# A nanobody against a Toxoplasma replication factor C subunit

The target is putative replication factor C subunit 4 from Toxoplasma gondii, possibly a single domain of it, and the binder is a nanobody (VHH). Every structure and every statement about binding here comes from computation, and none from experiment.

Target sequence: MRIWISLSLQVCDNPPPEAVRSMLMECLAGKWREAHDIAAELLRRGYTPMDVVLTTRSVLSRFENECKEHILLEYLKYVGLAHMTMSAGLSTPLQLDKMLANLCRVSLVLPA

Starting nanobody: EVQLVESGGGLVQAGGSLRLSCVASGITISDDFMAWYRQPPGNERDWVATIVLDNPDYADSVKGRFTVSRDNAKNTLYLQMNSLEPEDTATYYCWDNQSDIWGQGTLVTVSS

Co-folded model of the target and the binder:
């Protein structure tokens, strides 16, 4: 199947919440490459960086039992900043990389 | 003033090695999430390697050949590139996530 055809067929759906959950679990473990690879695969399937951010916000709203509150608050901050930047017209894969970098750094430098 | 300045690029034959430097001024980079990206001619900027604290990560295409490191005393990020291939030809950029700044890039050309 050609990449063009696959991208066209996938435009209507939000990213799978389980894939976004897996991406966030890799961030919690401080695993940048694993999180980046999941995000890159979602983009390859035709989701936009904004689609990924919006689903990330949705998944995080149910994340209170998955991590300590202080980590969750930092995650919500950085996902919110990424959403604001993308809403201003900078919806690029680099902005998603920036978001994931902040999430991974939070989990590596703050006590669990 | 905050700046990142890359150097060490050049022309090298396939199989050769280069070491890129990224000198930071105006900030201390010791625990920042930093990365190397590259932009091949006519293509988008691609992730190459990241480092935060002492945790490096690498894109699959460079793993085992490239090494990212940081010298805190010199406030410098390095990329040691070994076993270079023509596909590694690109402008290489240094990025500091905490300050959200990029260097101007250093060109690496790998001839067959």
């Amino acid at each position: 199947m050609r990449i063009w055809i696959s991208l066209s067929l996938q435009v209507c759906d939000n990213p799978p919440p389980e894939a976004v959950r897996s991406m966030l679990m890799e961030c919690l473990a401080g695993k940048w490459r694993e999180a980046h690879d999941i995000a890159a695969e979602l983009l390859r399937r035709g989701y936009t960086p904004m689609d990924v951010v919006l689903t990330t916000r949705s998944v995080l709203s149910r994340f209170e039992n998955e991590c300590k509150e202080h980590i969750l608050l930092e995650y919500l901050k950085y996902v919110g900043l990424a959403h604001m930047t993308m809403s201003a017209g900078l919806s690029t894969p680099l902005q998603l990389d920036k978001m994931l970098a902040n999430l991974c750094r939070v989990s590596l430098v703050l006590p669990a | 003033e905050v700046q990142l300045v890359e150097s060490g690029g050049g022309l090298v034959q396939a199989g050769g090695s280069l070491r890129l430097s990224c000198v930071a001024s105006g900030i201390t980079i010791s625990d920042d999430f930093m990365a190397w990206y590259r932009q091949p001619p006519g293509n988008e900027r691609d992730w190459v390697a990241t480092i935060v604290l002492d945790n490096p990560d690498y894109a699959d295409s460079v793993k085992g050949r490239f090494t990212v490191s940081r010298d805190n005393a010199k406030n410098t990020l390095y990329l040691q590139m070994n076993s270079l291939e023509p596909e590694d030809t690109a402008t290489y950029y240094c990025w500091d996530n905490q300050s959200d700044i990029w260097g101007q890039g250093t060109l690496v050309t790998v001839s067959s």

Residues are numbered sequentially along each chain, without an antibody numbering scheme.

The starting design sits on two helical stretches of the target. On the first, binder framework residue W47 rests against target W32, R33 and H36. Binder T50 also touches W32, while binder D57 lies against target R33 and binder D60 forms a salt bridge with it.

The second stretch runs from target L94 to V109. Binder Y37 and W102 meet L94, with Y37 also hydrogen-bonding to target D97. CDR3 covers target K98, A101, N102 and R105, and CDR2 reaches on to L108 and V109. Binder F33, in CDR1, spans the two stretches.

Each variant is built on, and compared with, the best design so far, called the incumbent.

## N97L

Binder N97, in CDR3, lies against target A101, hydrogen-bonds to N102 and makes a backbone hydrogen bond with K98. Replacing it with leucine is expected to help, and the variant becomes the incumbent.

L97 packs against target A101, N102 and R105. The old hydrogen bonds are gone, as is one between binder D31 and target R105. Covering the small, nonpolar A101 with a hydrophobic side chain is probably worth more than those polar links.

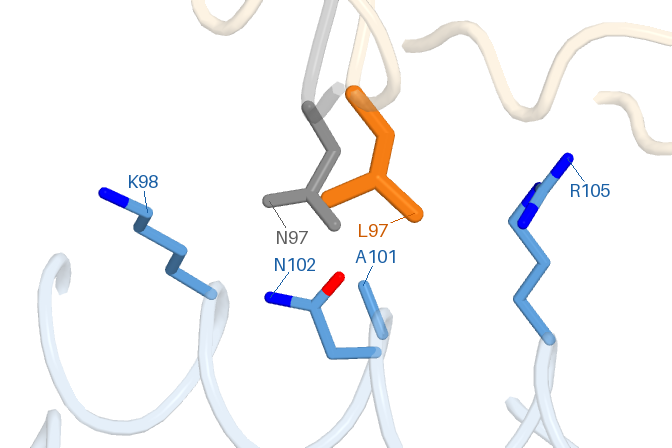
N97L beside target K98, A101, N102 and R105, with the old side chain in gray, the new one in orange and target residues in blue. Here and below, any dashes link polar atoms that lie close in one sampled model; the description keeps to bonds found in a majority of the models.

## D100T

In the incumbent, binder D100 of CDR3 lies along target K98 and forms a salt bridge with it. With threonine here, computed binding goes down sharply, so D100 stays.

The variant has no reliable bound arrangement to inspect. Threonine removes the negative charge and adds a branch next to the backbone, and either change could upset the fit against the lysine.

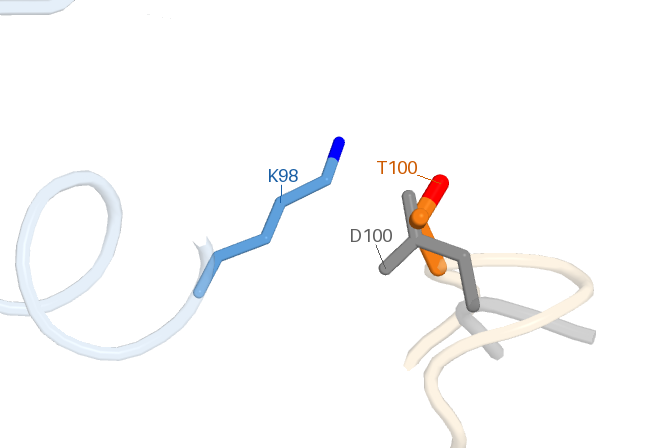
D100T shown with target K98.

## V52Y

Binder V52, in CDR2, touches target L108. When it becomes tyrosine, the modelled interface improves, and V52Y is carried forward alongside N97L.

Y52 contacts both target R105 and L108, although binder Q98 loses its contact with R105. A broad ring can lie against both a leucine and the long arm of an arginine, which likely lets it cover this patch better than valine does.

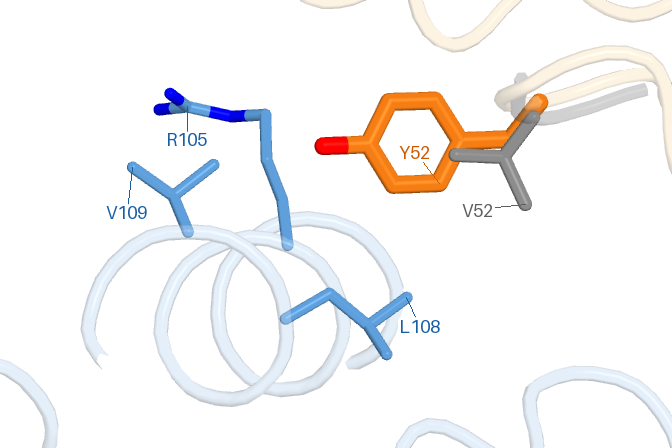
V52Y shown with target R105, L108 and V109.

## F33E

Binder F33 rests on target W32 and A101. Mutating it to glutamate is predicted to destabilize the complex severely, and the incumbent is unchanged.

No trustworthy pose emerges. The likely problem is that a charged group, which is costly to strip of water, replaces a ring on a nonpolar patch.

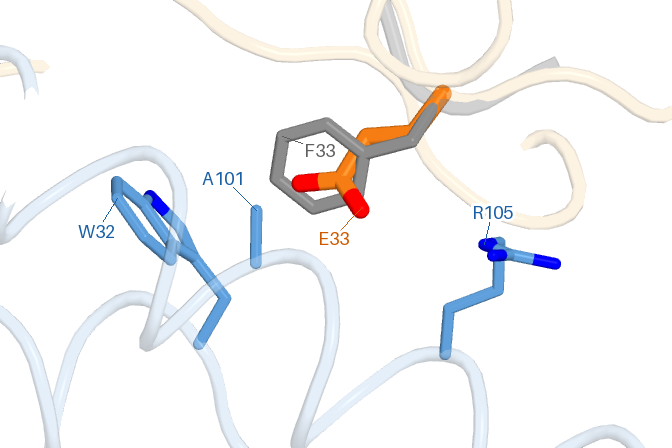
F33E laid onto the earlier design's pose, with target W32, A101 and R105.

## D31N

Binder D31, in CDR1, has no persistent contact with the target in the incumbent. Changing it to asparagine leaves computed binding about where it was, and the mutation is not kept.

N31 makes no lasting contact either, so the charge at this position seems to matter little.

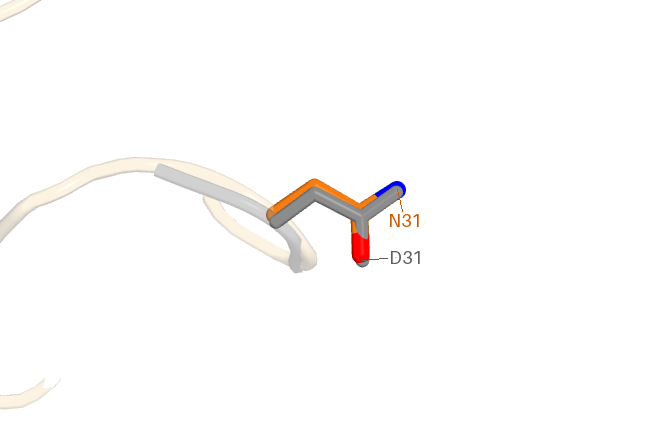
D31N, with no target residue close enough to be drawn.

## L97Q

Binder L97 sits against target A101 and N102 in the incumbent. Glutamine in its place is expected to hurt a great deal, so leucine remains.

Q97 looks well connected: it touches target A101 and R105 and hydrogen-bonds to N102 and R105. Yet both amides tried here, asparagine and glutamine, fare worse than leucine. The site appears to favor nonpolar cover, perhaps because new hydrogen bonds merely replace those the groups already make with water.

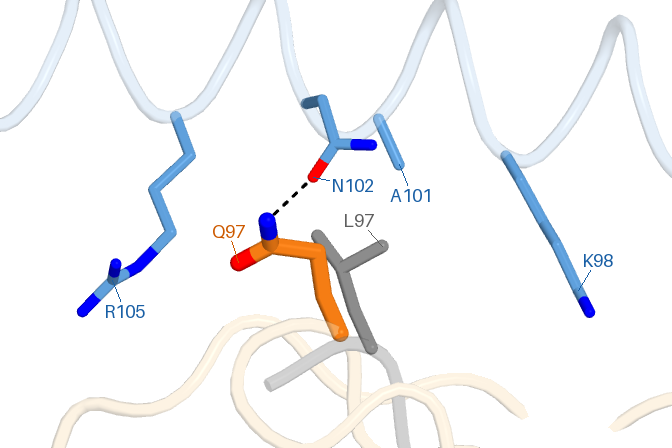
L97Q shown with target K98, A101, N102 and R105.

## F33M

This variant puts methionine in place of binder F33, the ring against target W32 and A101. The modelled interface deteriorates, and F33 is retained.

M33 touches the same residues. Elsewhere, binder W95 gains contact with target L94, binder Q98 engages target N102 and R105, and binder L97 loses N102. These shifts do not readily explain the decline. A flexible chain may simply be a poorer match for the tryptophan than a flat, rigid ring.

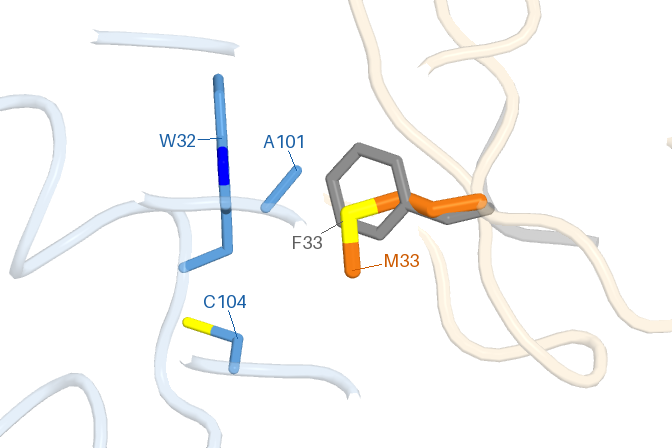
F33M shown with target W32, A101 and C104.

## D100E

Binder D100, the salt-bridge partner of target K98, is lengthened to glutamate. Computed binding falls steeply, and the incumbent keeps its aspartate.

E100 preserves both the packing and the salt bridge. Binder Y37 even gains packing against target D97, and binder Y58 a backbone hydrogen bond with target R33. The contacts do not account for the loss. Taken with D100T, the result suggests that aspartate's particular geometry matters, since negative charge alone is not enough.

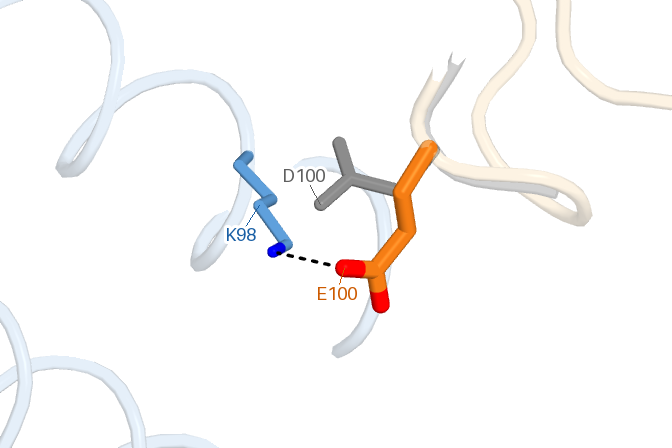
D100E shown with target K98.

## F33L

Leucine replaces binder F33 where it meets target W32 and A101. The mutation is predicted to destabilize the complex greatly and is discarded.

The model cannot place this variant with confidence. Leucine is hydrophobic, so nonpolar character alone seems insufficient. Its shorter, branched shape probably cannot fill the space as a ring does.

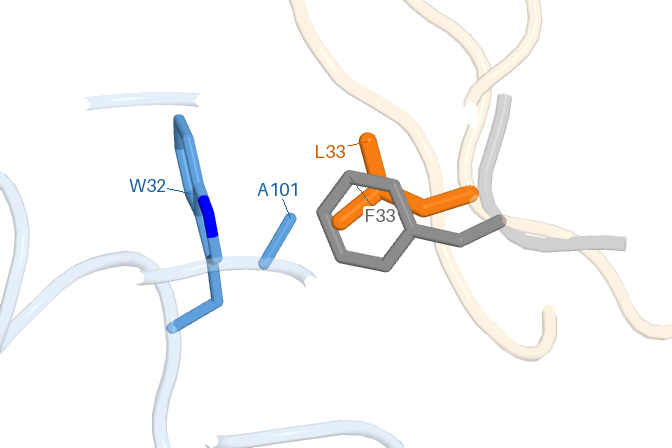
F33L shown with target W32 and A101.

## Y52L

Binder Y52 covers target R105 and L108. Swapping it for leucine is expected to hurt, and tyrosine stays in the incumbent.

L52 contacts target C104, R105 and L108, and neighboring binder L53 now touches target V109. Reaching more residues need not mean fitting them better. Both aliphatic side chains tried here trail tyrosine, which points to the value of its broad face.

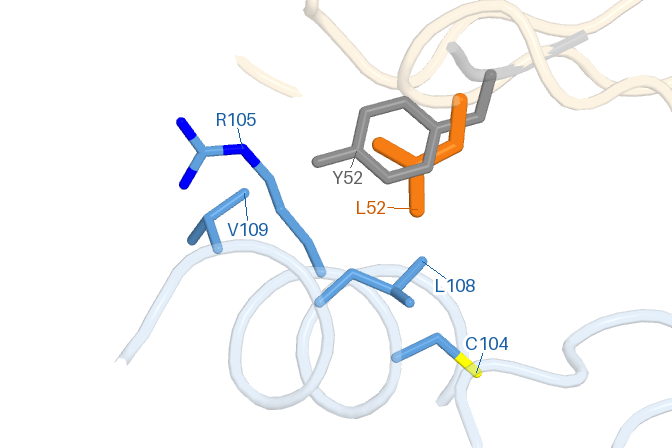
Y52L shown with target C104, R105, L108 and V109.

## N55R

Binder N55, in CDR2, makes no consistent contact with the target. With arginine here, computed binding goes up, and N55R joins N97L and V52Y in the incumbent.

R55 hydrogen-bonds to the backbone of target G30, in a loop at the edge of the site. Arginine's length probably lets it reach a surface that asparagine cannot, and its tip is a good donor for a backbone carbonyl.

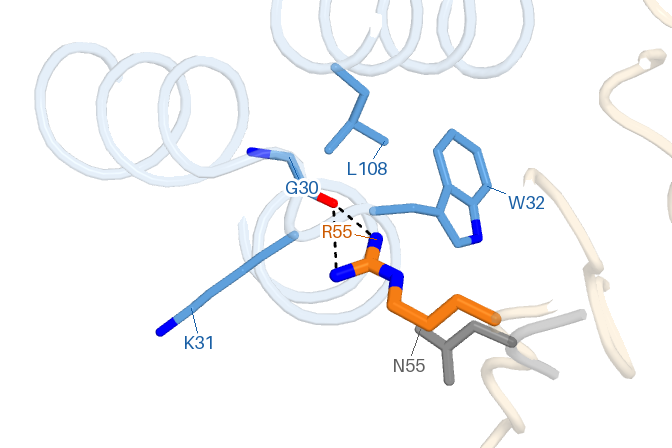
N55R shown with target G30, K31, W32 and L108.

## F33L with R55 present

Binder F33 still rests on target W32 and A101, and leucine is now tried in the incumbent that carries R55. The modelled interface again deteriorates badly, so F33 remains.

As before, there is no dependable pose. The gain at binder position 55 evidently cannot make up for the missing ring.

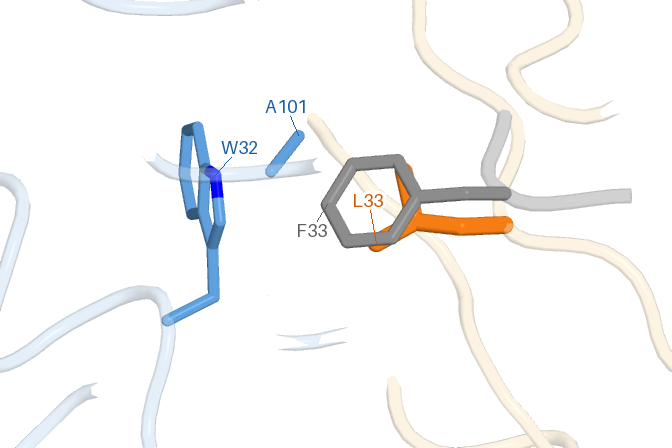
F33L in the R55 background, shown with target W32 and A101.

## D57S

Binder D57, in CDR2, lies against target W32 and R33. Serine makes little difference to predicted binding, and the incumbent stands.

S57 only grazes those residues, while binder W95 picks up a contact with target A101. Although the aspartate is next to an arginine, it forms no salt bridge there, which may be why it is dispensable.

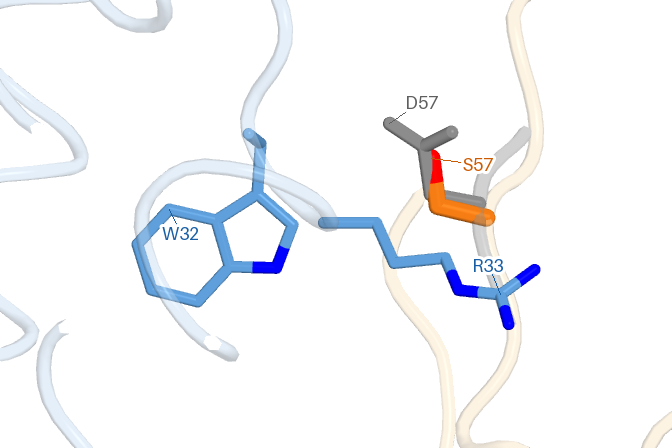
D57S shown with target W32 and R33.

## D54G

Binder D54, also in CDR2, has no stable contact with the target. Its mutation to glycine is predicted to destabilize the complex and is not adopted.

G54 makes no stable contact either, so the explanation is not visible at the interface. Glycine may loosen the loop that presents binder Y52 and R55.

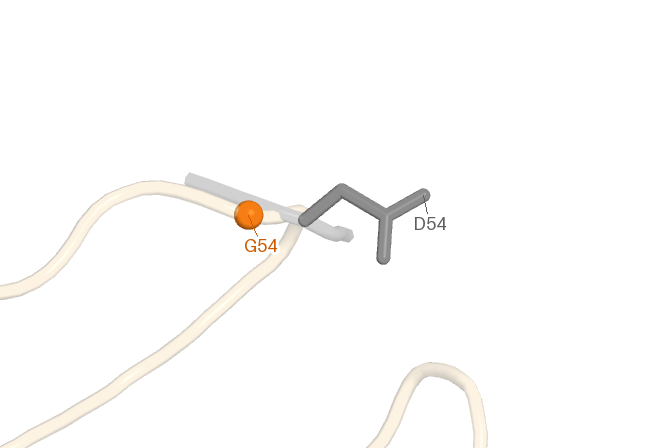
D54G, with no target residue close enough to be drawn.

## Y52E

Glutamate takes the place of binder Y52 over target R105 and L108. Computed binding drops heavily, and Y52 is kept.

E52 just brushes L108 and forms no salt bridge with R105. A nearby positive charge does not guarantee that an acid will pair with it. Here the mutation seems to give up the ring's packing and gain nothing in return.

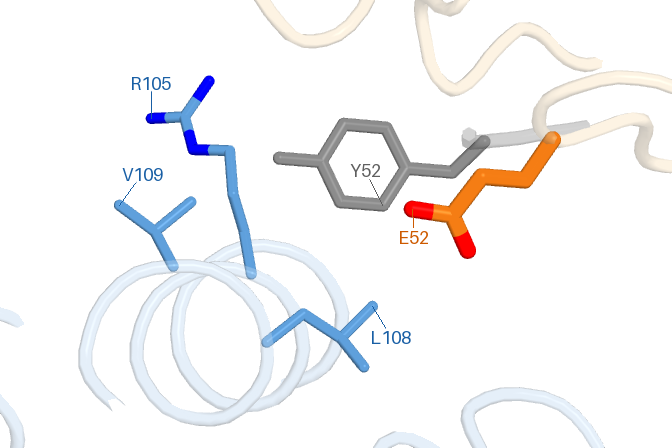
Y52E shown with target R105, L108 and V109.

## F33Y

Binder F33, against target W32 and A101, gains a hydroxyl group to become tyrosine. This is predicted to stabilize the complex, and the variant becomes the incumbent.

Y33 keeps both contacts and extends to target C104 and R105. Binder D31 regains its backbone hydrogen bond with target R105, binder Y58 makes one with target R33, and binder W95 touches target L94. Binder L97 loses contact with target N102. Tyrosine probably succeeds because it preserves the ring that glutamate, methionine and leucine lack while reaching slightly farther.

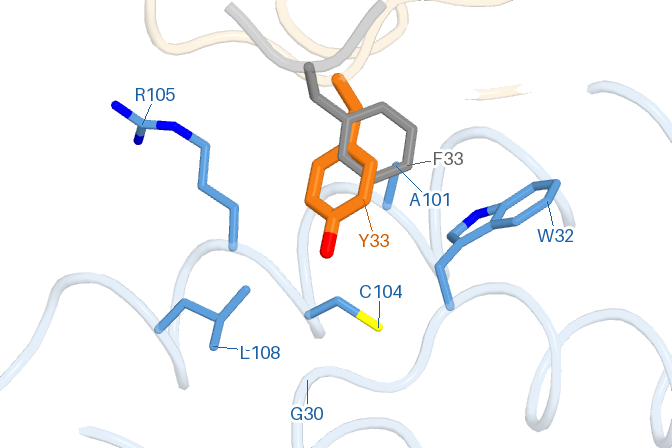
F33Y shown with target G30, W32, A101, C104, R105 and L108.

## The resulting design: F33Y/V52Y/N55R/N97L

The best design overall carries F33Y/V52Y/N55R/N97L. Its computed binding is far better than that of the starting nanobody, and its interface is modelled with confidence. In this model binder R55 lies against target L108, and its hydrogen bond to G30 is absent, so the benefit of arginine may not depend on that particular bond.

Final sequence: EVQLVESGGGLVQAGGSLRLSCVASGITISDDYMAWYRQPPGNERDWVATIYLDRPDYADSVKGRFTVSRDNAKNTLYLQMNSLEPEDTATYYCWDLQSDIWGQGTLVTVSS

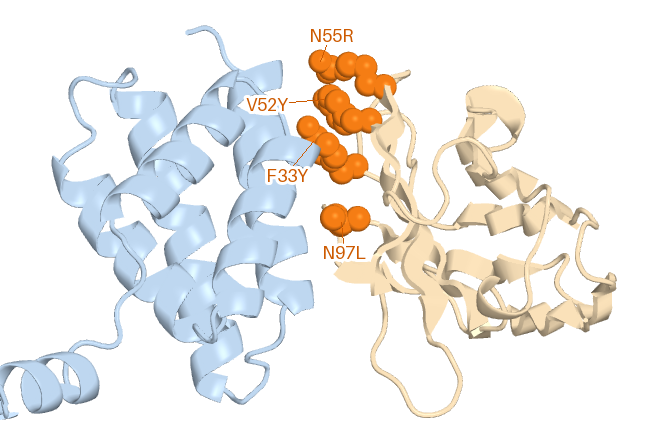
The whole final complex, with the target in pale blue, the binder in pale orange and the side chains that differ from the start as orange spheres.

## What this target wants from a binder

The predictions favor aromatic and nonpolar cover of the surface formed by target W32, A101, C104, R105 and L108. Binder position 33 needs a ring, preferably tyrosine, against W32 and A101. Position 52 does best with tyrosine over R105 and L108, and position 97 with leucine over A101. At the rim, they favor aspartate at binder position 100, paired with target K98, and the long reach of arginine at position 55.

Binder Y37, W95 and W102 around target L94, binder W47 on target W32, R33 and H36, and the salt bridge from binder D60 to target R33 complete the modelled interface, though none of these binder residues was varied. Binder positions 31 and 57 tolerate the small polar substitutions tried.

The predictions argue against glutamate or aliphatic replacements at binder positions 33 and 52, amides at 97, threonine or glutamate at 100, and glycine at 54. On this surface, extra hydrogen bonds or a preserved salt bridge do not appear to compensate for a side chain of unsuitable shape or polarity.